Designing a minibinder for the amidohydrolase PncC

The target is the nicotinamide-nucleotide amidohydrolase PncC from Planctomycetia, possibly just one domain of the protein.

Target sequence: MIMQETELLKLAAELRDLLESSNRRLVLAESCTAGRVAATLSCLAGISQWLCGSFVVYRSNSKAQWLDIPTSILIDPEIGPVSPLASQMLAEAILQRTPESAIAVAVTGDVGPGAPPKTDGRVFIAIRLRDGRSQEFEIALTSPPPQSSSDQSRRIARLQEATAAVLASTIDFLANNAED

Starting binder, 69 residues: SDELDTEEALDKYAEEVIDEKIKEYNNPAFLKEIKAALKKVIKKQRSKFGSPESFEEWATDYLILIVLN

Predicted starting complex, target first:
């Protein structure tokens, strides 16, 4: 836990430095990470200059009601709330709602226990710049699934891995899209 | 149960499996609101499965995905 927090804080500091050097403010939409990305960034003093906030849209209803994600997409058996398209639509929605932001990052995923095989341990990250540049990342979590509702340690390990993946994907995107 | 190959059997199954999830997850208003749409999706998928058992397994997983995410 302490060792994982140190790794996350290193990624957070690297991301903060890239936001600063590119003069870009970040807004987040978090489903499975449940605010962990924002919380990790908040550990850095001065982050309010670069982090606009996070929309924690944990359930399908929150995605639909708060961010106007179409119900037809959320219930589509080929798409659903854990999908590349759901993450892309979330990133677009929060960018439109956050005029001061230059970059939006959205994450959906399913860490278990009891996740359907189709989505178990899958994390979909969508990144969008206000100028239209974008990238998607699909991450297969390597941490094992929790074996039951009482297996909090495996669930926490997956959540930490997903949080790291959001930070690392955003770092990668900004490094490759540094110029205006 | 049966083969889920009549409209009546399929409709009853879809109604019951959705109601089970609504109850199991403490009657979320969202699932109640979209129940008719969920029922249409589930019933449409029946023909994609060769056995009732595989269809029922899919339907359960599908509802869990929506409820938890």
């Amino acid at each position: 836990m302490i060792m994982q927090e140190t790794e996350l804080l290193k990624l957070a500091a690297e991301l903060r430095d890239l936001l600063e050097s590119s003069n870009r403010r970040l807004v987040l939409a978090e489903s499975c990470t449940a605010g962990r990305v924002a919380a990790t960034l908040s550990c850095l003093a001065g982050i309010s200059q670069w982090l606009c906030g996070s929309f924690v849209v944990y359930r399908s209803n929150s995605k639909a009601q708060w961010l106007d994600i179409p119900t037809s997409i959320l219930i589509d058996p080929e798409i659903g709330p854990v999908s590349p398209l759901a993450s892309q639509m979330l990133a677009e929605a929060i960018l439109q709602r956050t005029p001061e932001s230059a970059i939006a990052v959205a994450v959906t995923g399913d860490v278990g226990p009891g996740a359907p095989p189709k989505t178990d341990g899958r994390v979909f990250i969508a990144i969008r710049l206000r100028d239209g540049r974008s990238q998607e990342f699909e991450i297969a979590l390597t941490s094992p699934p929790p074996q039951s509702s009482s297996d909090q340690s495996r669930r926490i390990a997956r959540l930490q891995e997903a949080t790291a993946a959001v930070l690392a994907s955003t770092i990668d995107f900004l490094a490759n899209n540094a110029e205006d | 149960s049966d083969e889920l190959d009549t409209e009546e059997a399929l409709d009853k199954y879809a109604e019951e499996v959705i109601d089970e999830k609504i109850k199991e997850y403490n009657n979320p208003a969202f699932l109640k609101e979209i129940k008719a749409a969920l029922k249409k999706v589930i019933k449409k998928q029946r023909s994609k499965f060769g056995s009732p058992e595989s269809f029922e397994e899919w339907a359960t997983d599908y509802l869990i995905l929506i409820v938890l995410n």

The site spans the target's helical residues S60, N61, T71 and I75, loop residues including P77, E78, P81, V82, P116 and T119, and the strand residue D110. The structures and outcomes here are all model predictions, and experiments might show something different. Each mutant is compared with the parent, the best design up to that point. Mutations always refer to the binder.

L65, in the binder's third helix, rests against the target's P81, V82 and T119. Would swapping the parent for L65→M improve our hit? No, the prediction is a large setback. The mutant has no reliable placement on the target, perhaps because a long, flexible methionine fills this spot less snugly than branched leucine.

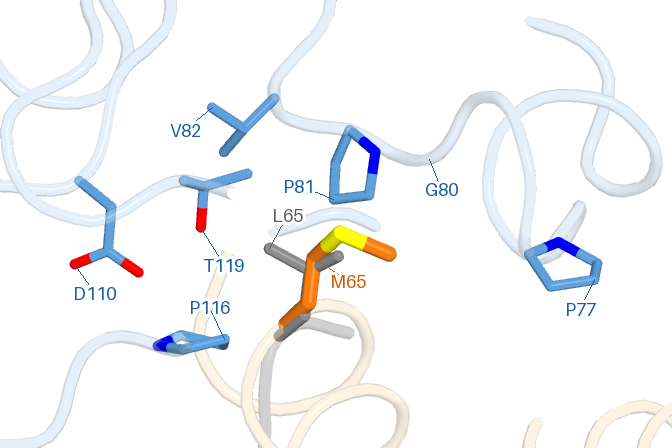
L65→M near the target's P81, V82 and T119, with the old side chain gray, the new one orange and target residues blue. Throughout, dashed lines are the polar contacts of just the one model drawn; only those that persist from model to model count as bonds in the text.

D61, in the same helix, touches the target's P116. True or false: D61→Y would favor binding? False; it is predicted to disfavor binding strongly. No dependable complex emerges, and an aromatic ring may be too bulky here.

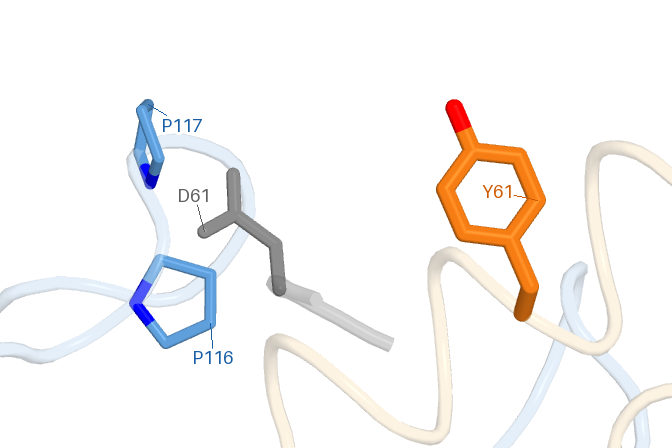
D61→Y laid onto the parent's pose, beside the target's P116 and P117.

Q45, in the binder's second helix, lies against the target's P77. With Q45→E, does the binder hold on any differently? Yes, it is predicted to hold on better. E45 keeps the P77 contact and sits near the target's E78, a like charge, but the binder's K48 now forms a salt bridge with E78. That pairing may outweigh the repulsion. This mutant becomes the parent.

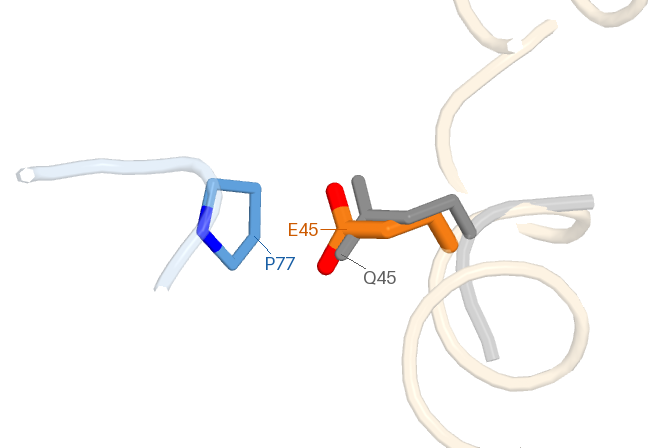
Q45→E beside the target's P77.

The binder's Y62, in the third helix, leans on the target's I75 and P77 and hydrogen-bonds to the I75 backbone. Could you say whether Y62→F is a favorable change? No, it is computed to be unfavorable. The ring still meets both residues, but the hydrogen bond goes with the hydroxyl, which probably explains the loss.

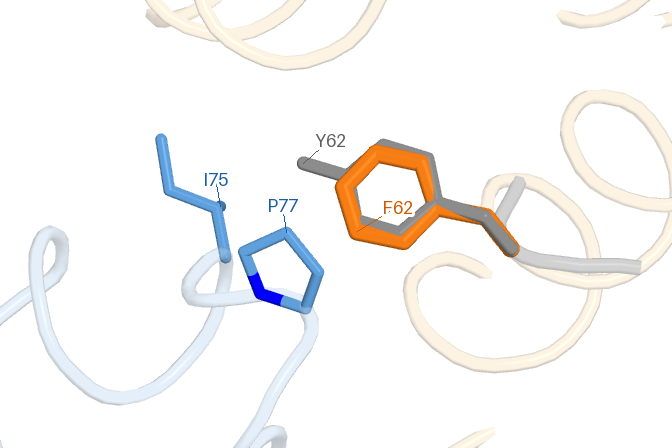
Y62→F with the target's I75 and P77.

F30, in the second helix, covers the target's S60, N61 and A64. Is F30→S worth pursuing? No, its predicted binding is far worse. The model cannot place it with confidence, plausibly because serine offers almost none of the ring's packing surface.

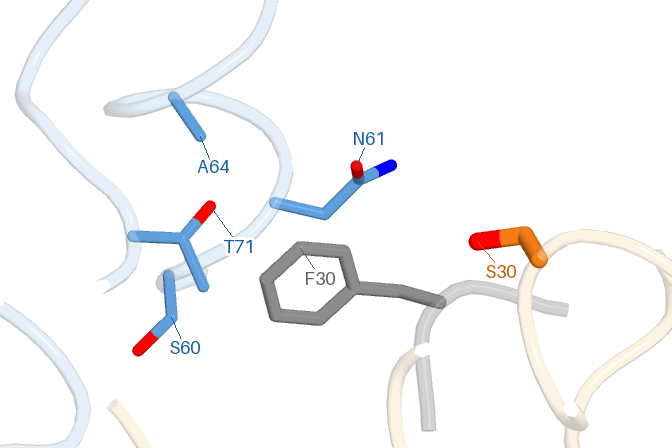
F30→S laid onto the parent's pose, with the target's S60, N61, A64 and T71.

V41, further along that helix, touches the target's I75 and P77. Would trading the parent for V41→I be an improvement? No, it is a predicted setback. Isoleucine meets the same residues, so the contacts leave the result unexplained, though the extra carbon may crowd a close fit.

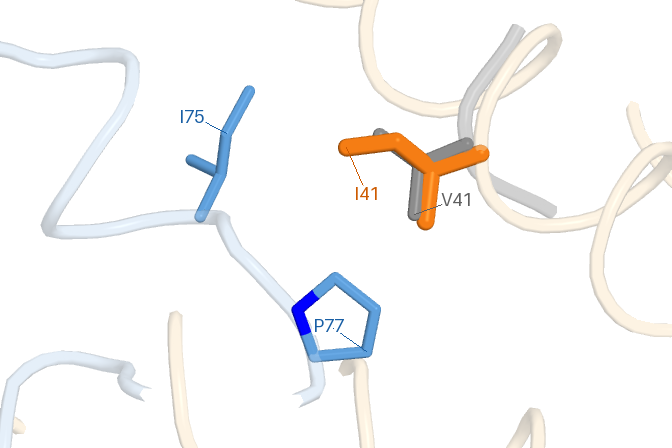
V41→I against the target's I75 and P77.

The binder's L65 still sits on the target's P81, V82 and T119. True or false: L65→N would favor binding? False; the model has it disfavoring binding heavily. No convincing bound arrangement appears. A polar amide is likely a poor partner for proline and valine, and the methionine result suggests that shape matters too.

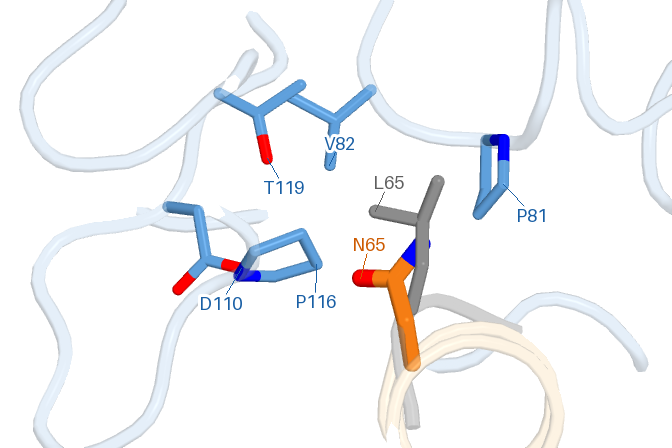
L65→N among the target's P81, V82, D110, P116 and T119.

L38, in the second helix, contacts the target's I75. Does L38→M change the binder's grip? Yes, the predicted grip weakens. Methionine still reaches I75, and the binder's Y25, N26 and N27 gain hydrogen bonds to the target's R59. However, the binder's F30, V41 and E45 lose their packing against S60, I75 and P77, respectively. The binder appears to shift, and the new bonds seem not to repay the lost packing.

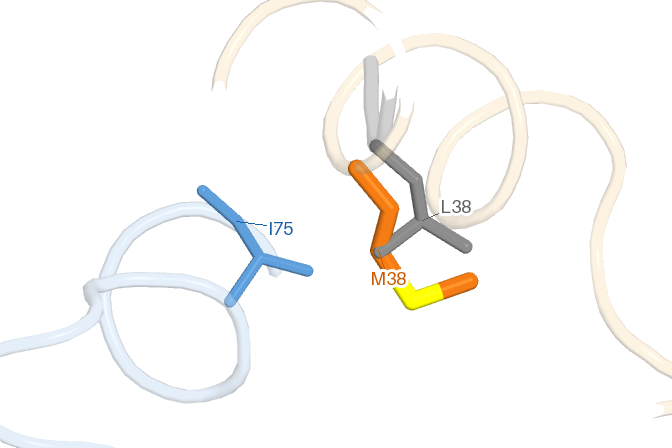
L38→M next to the target's I75.

N69 ends the binder chain. It makes backbone hydrogen bonds with the target's S60 and K63, nestles against P81 and V82, and hydrogen-bonds to D110. Is N69→E favorable for binding? No, it is predicted to be highly unfavorable. The complex becomes uncertain, perhaps because glutamate is longer and would bring a negative charge toward D110.

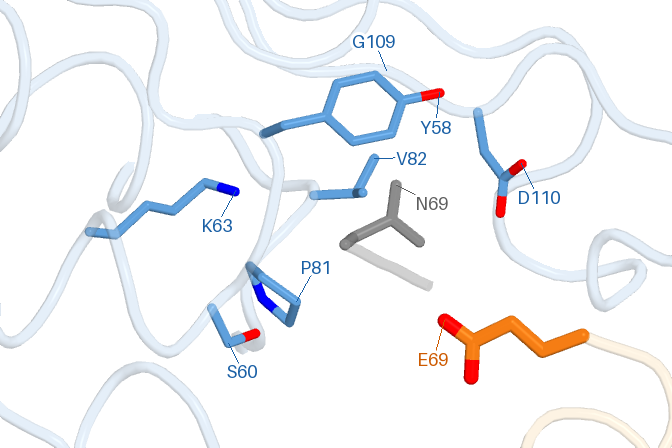
N69→E laid onto the parent's pose, with the target's S60, K63, P81, V82 and D110.

Is N69→S, at that same position between the target's S60, V82 and D110, worth pursuing? No, it is expected to bind far worse. It too lacks a trustworthy placement. Serine is uncharged, so repulsion cannot explain both results; the site probably needs asparagine's particular reach and amide group.

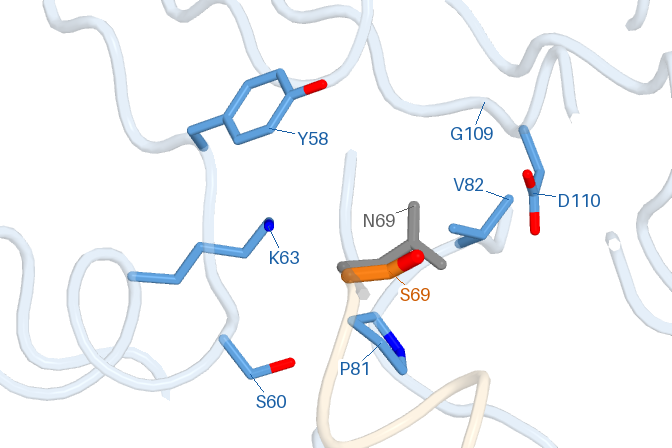
N69→S with the target's S60, K63, P81, V82 and D110.

The binder's D61 remains in contact with the target's P116. Would swapping in D61→S improve our hit? No, the computed result is a major setback. Serine only grazes P116. The binder's V67 gains a backbone hydrogen bond to the target's R59, but L65 comes away from V82 and T119, and N69 loses its bond to D110. Since both larger and smaller replacements fare badly, aspartate may help seat this end of the binder.

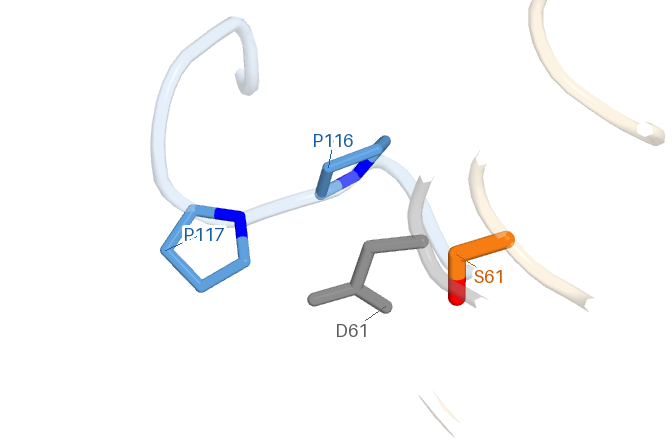
D61→S beside the target's P116 and P117.

The parent's F30 lies over the target's S60, N61 and A64. True or false: F30→L would favor binding? False; binding is predicted to suffer greatly. The model finds no firm placement. Together with serine, this suggests that the broad aromatic ring matters, and that being hydrophobic is not enough.

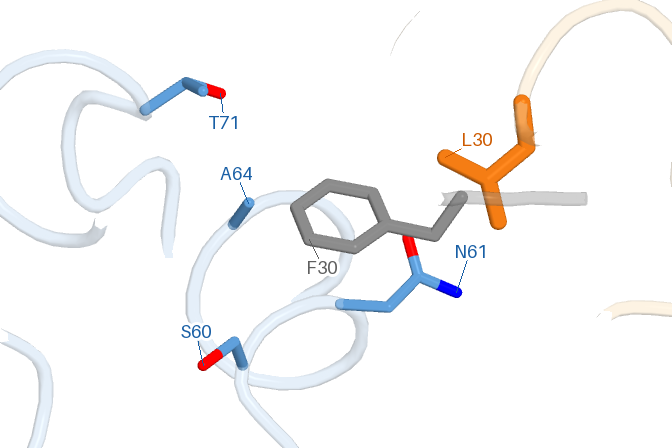
F30→L laid onto the parent's pose, with the target's S60, N61, A64 and T71.

A37, in the second helix, only brushes the target's I75. Does the binder hold on differently with A37→K? Yes, it is predicted to lose much of its hold. No well-defined complex results, possibly because a long, charged side chain is hard to accommodate beside I75.

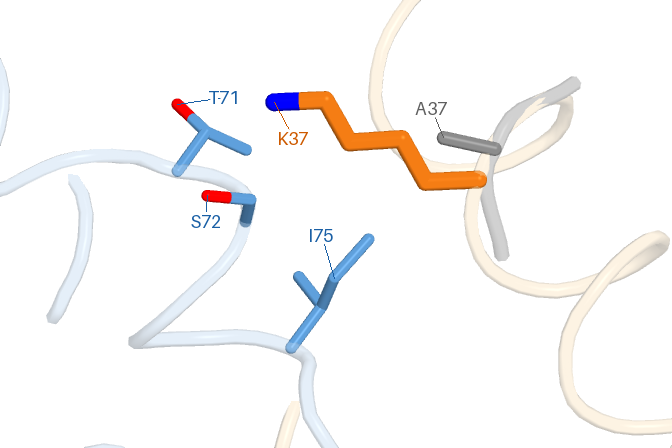
A37→K laid onto the parent's pose, near the target's T71, S72 and I75.

The binder's Y62 has its ring on the target's I75 and P77 and its hydroxyl bonded to the I75 backbone. Would you call Y62→W favorable? No, the prediction is strongly unfavorable. Tryptophan keeps the packing and a hydrogen bond to that backbone, and the binder's W58 now reaches P77, but V41 loses touch with I75. The contacts hardly account for so large a drop, although the bigger ring may displace its neighbors.

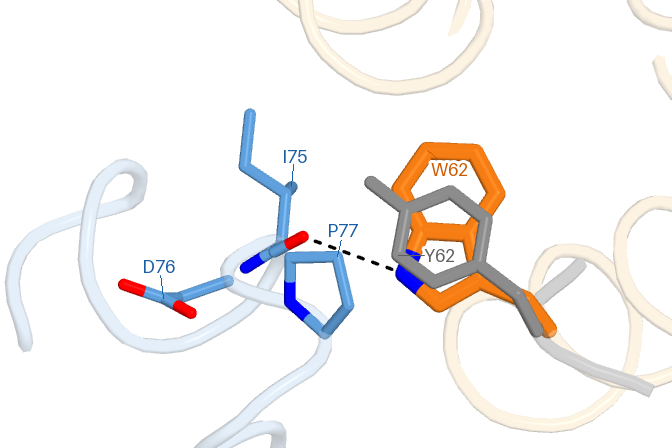
Y62→W with the target's I75, D76 and P77.

I34, in the second helix, presses against the target's T71. Is I34→N worth pursuing? Yes, it is predicted to bind better. Asparagine scarcely meets T71, while the binder's F30 gains contacts with T71, L74 and I75. Removing the branched side chain may let the ring settle onto this more hydrophobic patch. The mutation joins Q45→E in the parent.

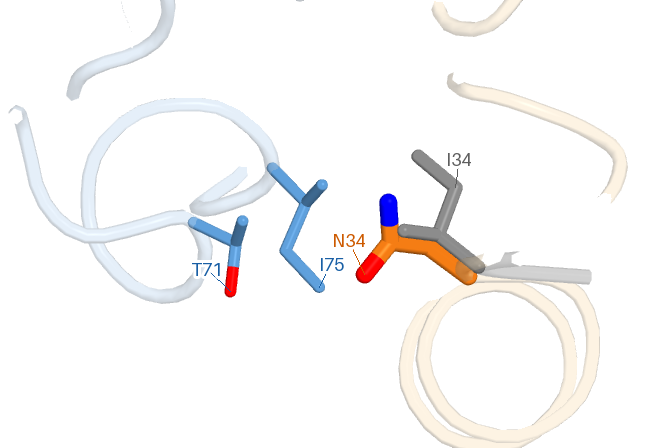
I34→N near the target's T71 and I75.

In this parent, L38 still contacts the target's I75. Would trading it for the L38→I mutant improve our hit? No, the model sees a lateral change. Isoleucine keeps the I75 contact, and the binder's N34 now rests on T71, while N69 loses its hydrogen bond to D110. These shifts may roughly cancel, and the parent keeps leucine.

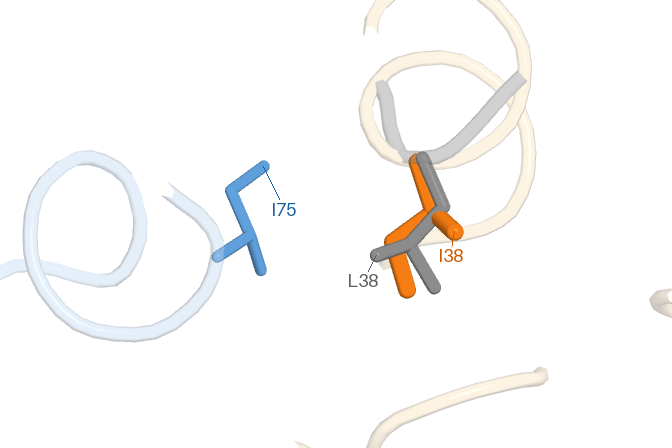
L38→I next to the target's I75.

The best design overall is Q45→E + I34→N. It is predicted to bind far better than the starting binder, with a confidently modelled interface.

Final sequence: SDELDTEEALDKYAEEVIDEKIKEYNNPAFLKENKAALKKVIKKERSKFGSPESFEEWATDYLILIVLN

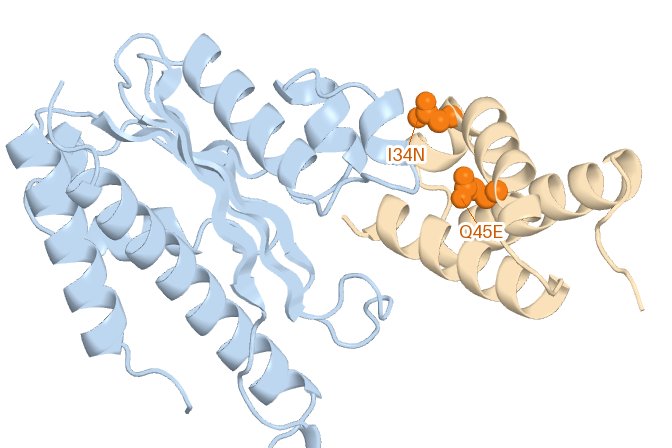
The final complex, with the target pale blue, the binder pale orange and the side chains that differ from the start as orange spheres.

The predictions favor a binder that closely surrounds the target's I75 and P77. That means valine at binder position 41, leucine or isoleucine at 38, and tyrosine at 62 to combine packing with a backbone hydrogen bond. Phenylalanine at 30 spreads from the target's S60 and N61 to T71, L74 and I75, apparently helped by asparagine at 34. Nearby, glutamate at 45 is favored, with the binder's K48 pairing with the target's E78.

Toward the binder's end, the predictions favor aspartate at 61 against the target's P116, leucine at 65 on P81, V82 and T119, and asparagine at 69 linking S60, K63 and D110. They warn against shrinking the ring at 30, adding bulk at 41 or 62, dropping the hydroxyl at 62, placing lysine at 37, and using methionine at 38 or 65. Every replacement tried at 30, 61, 65 and 69 brings a large predicted loss, so those are the positions to preserve first.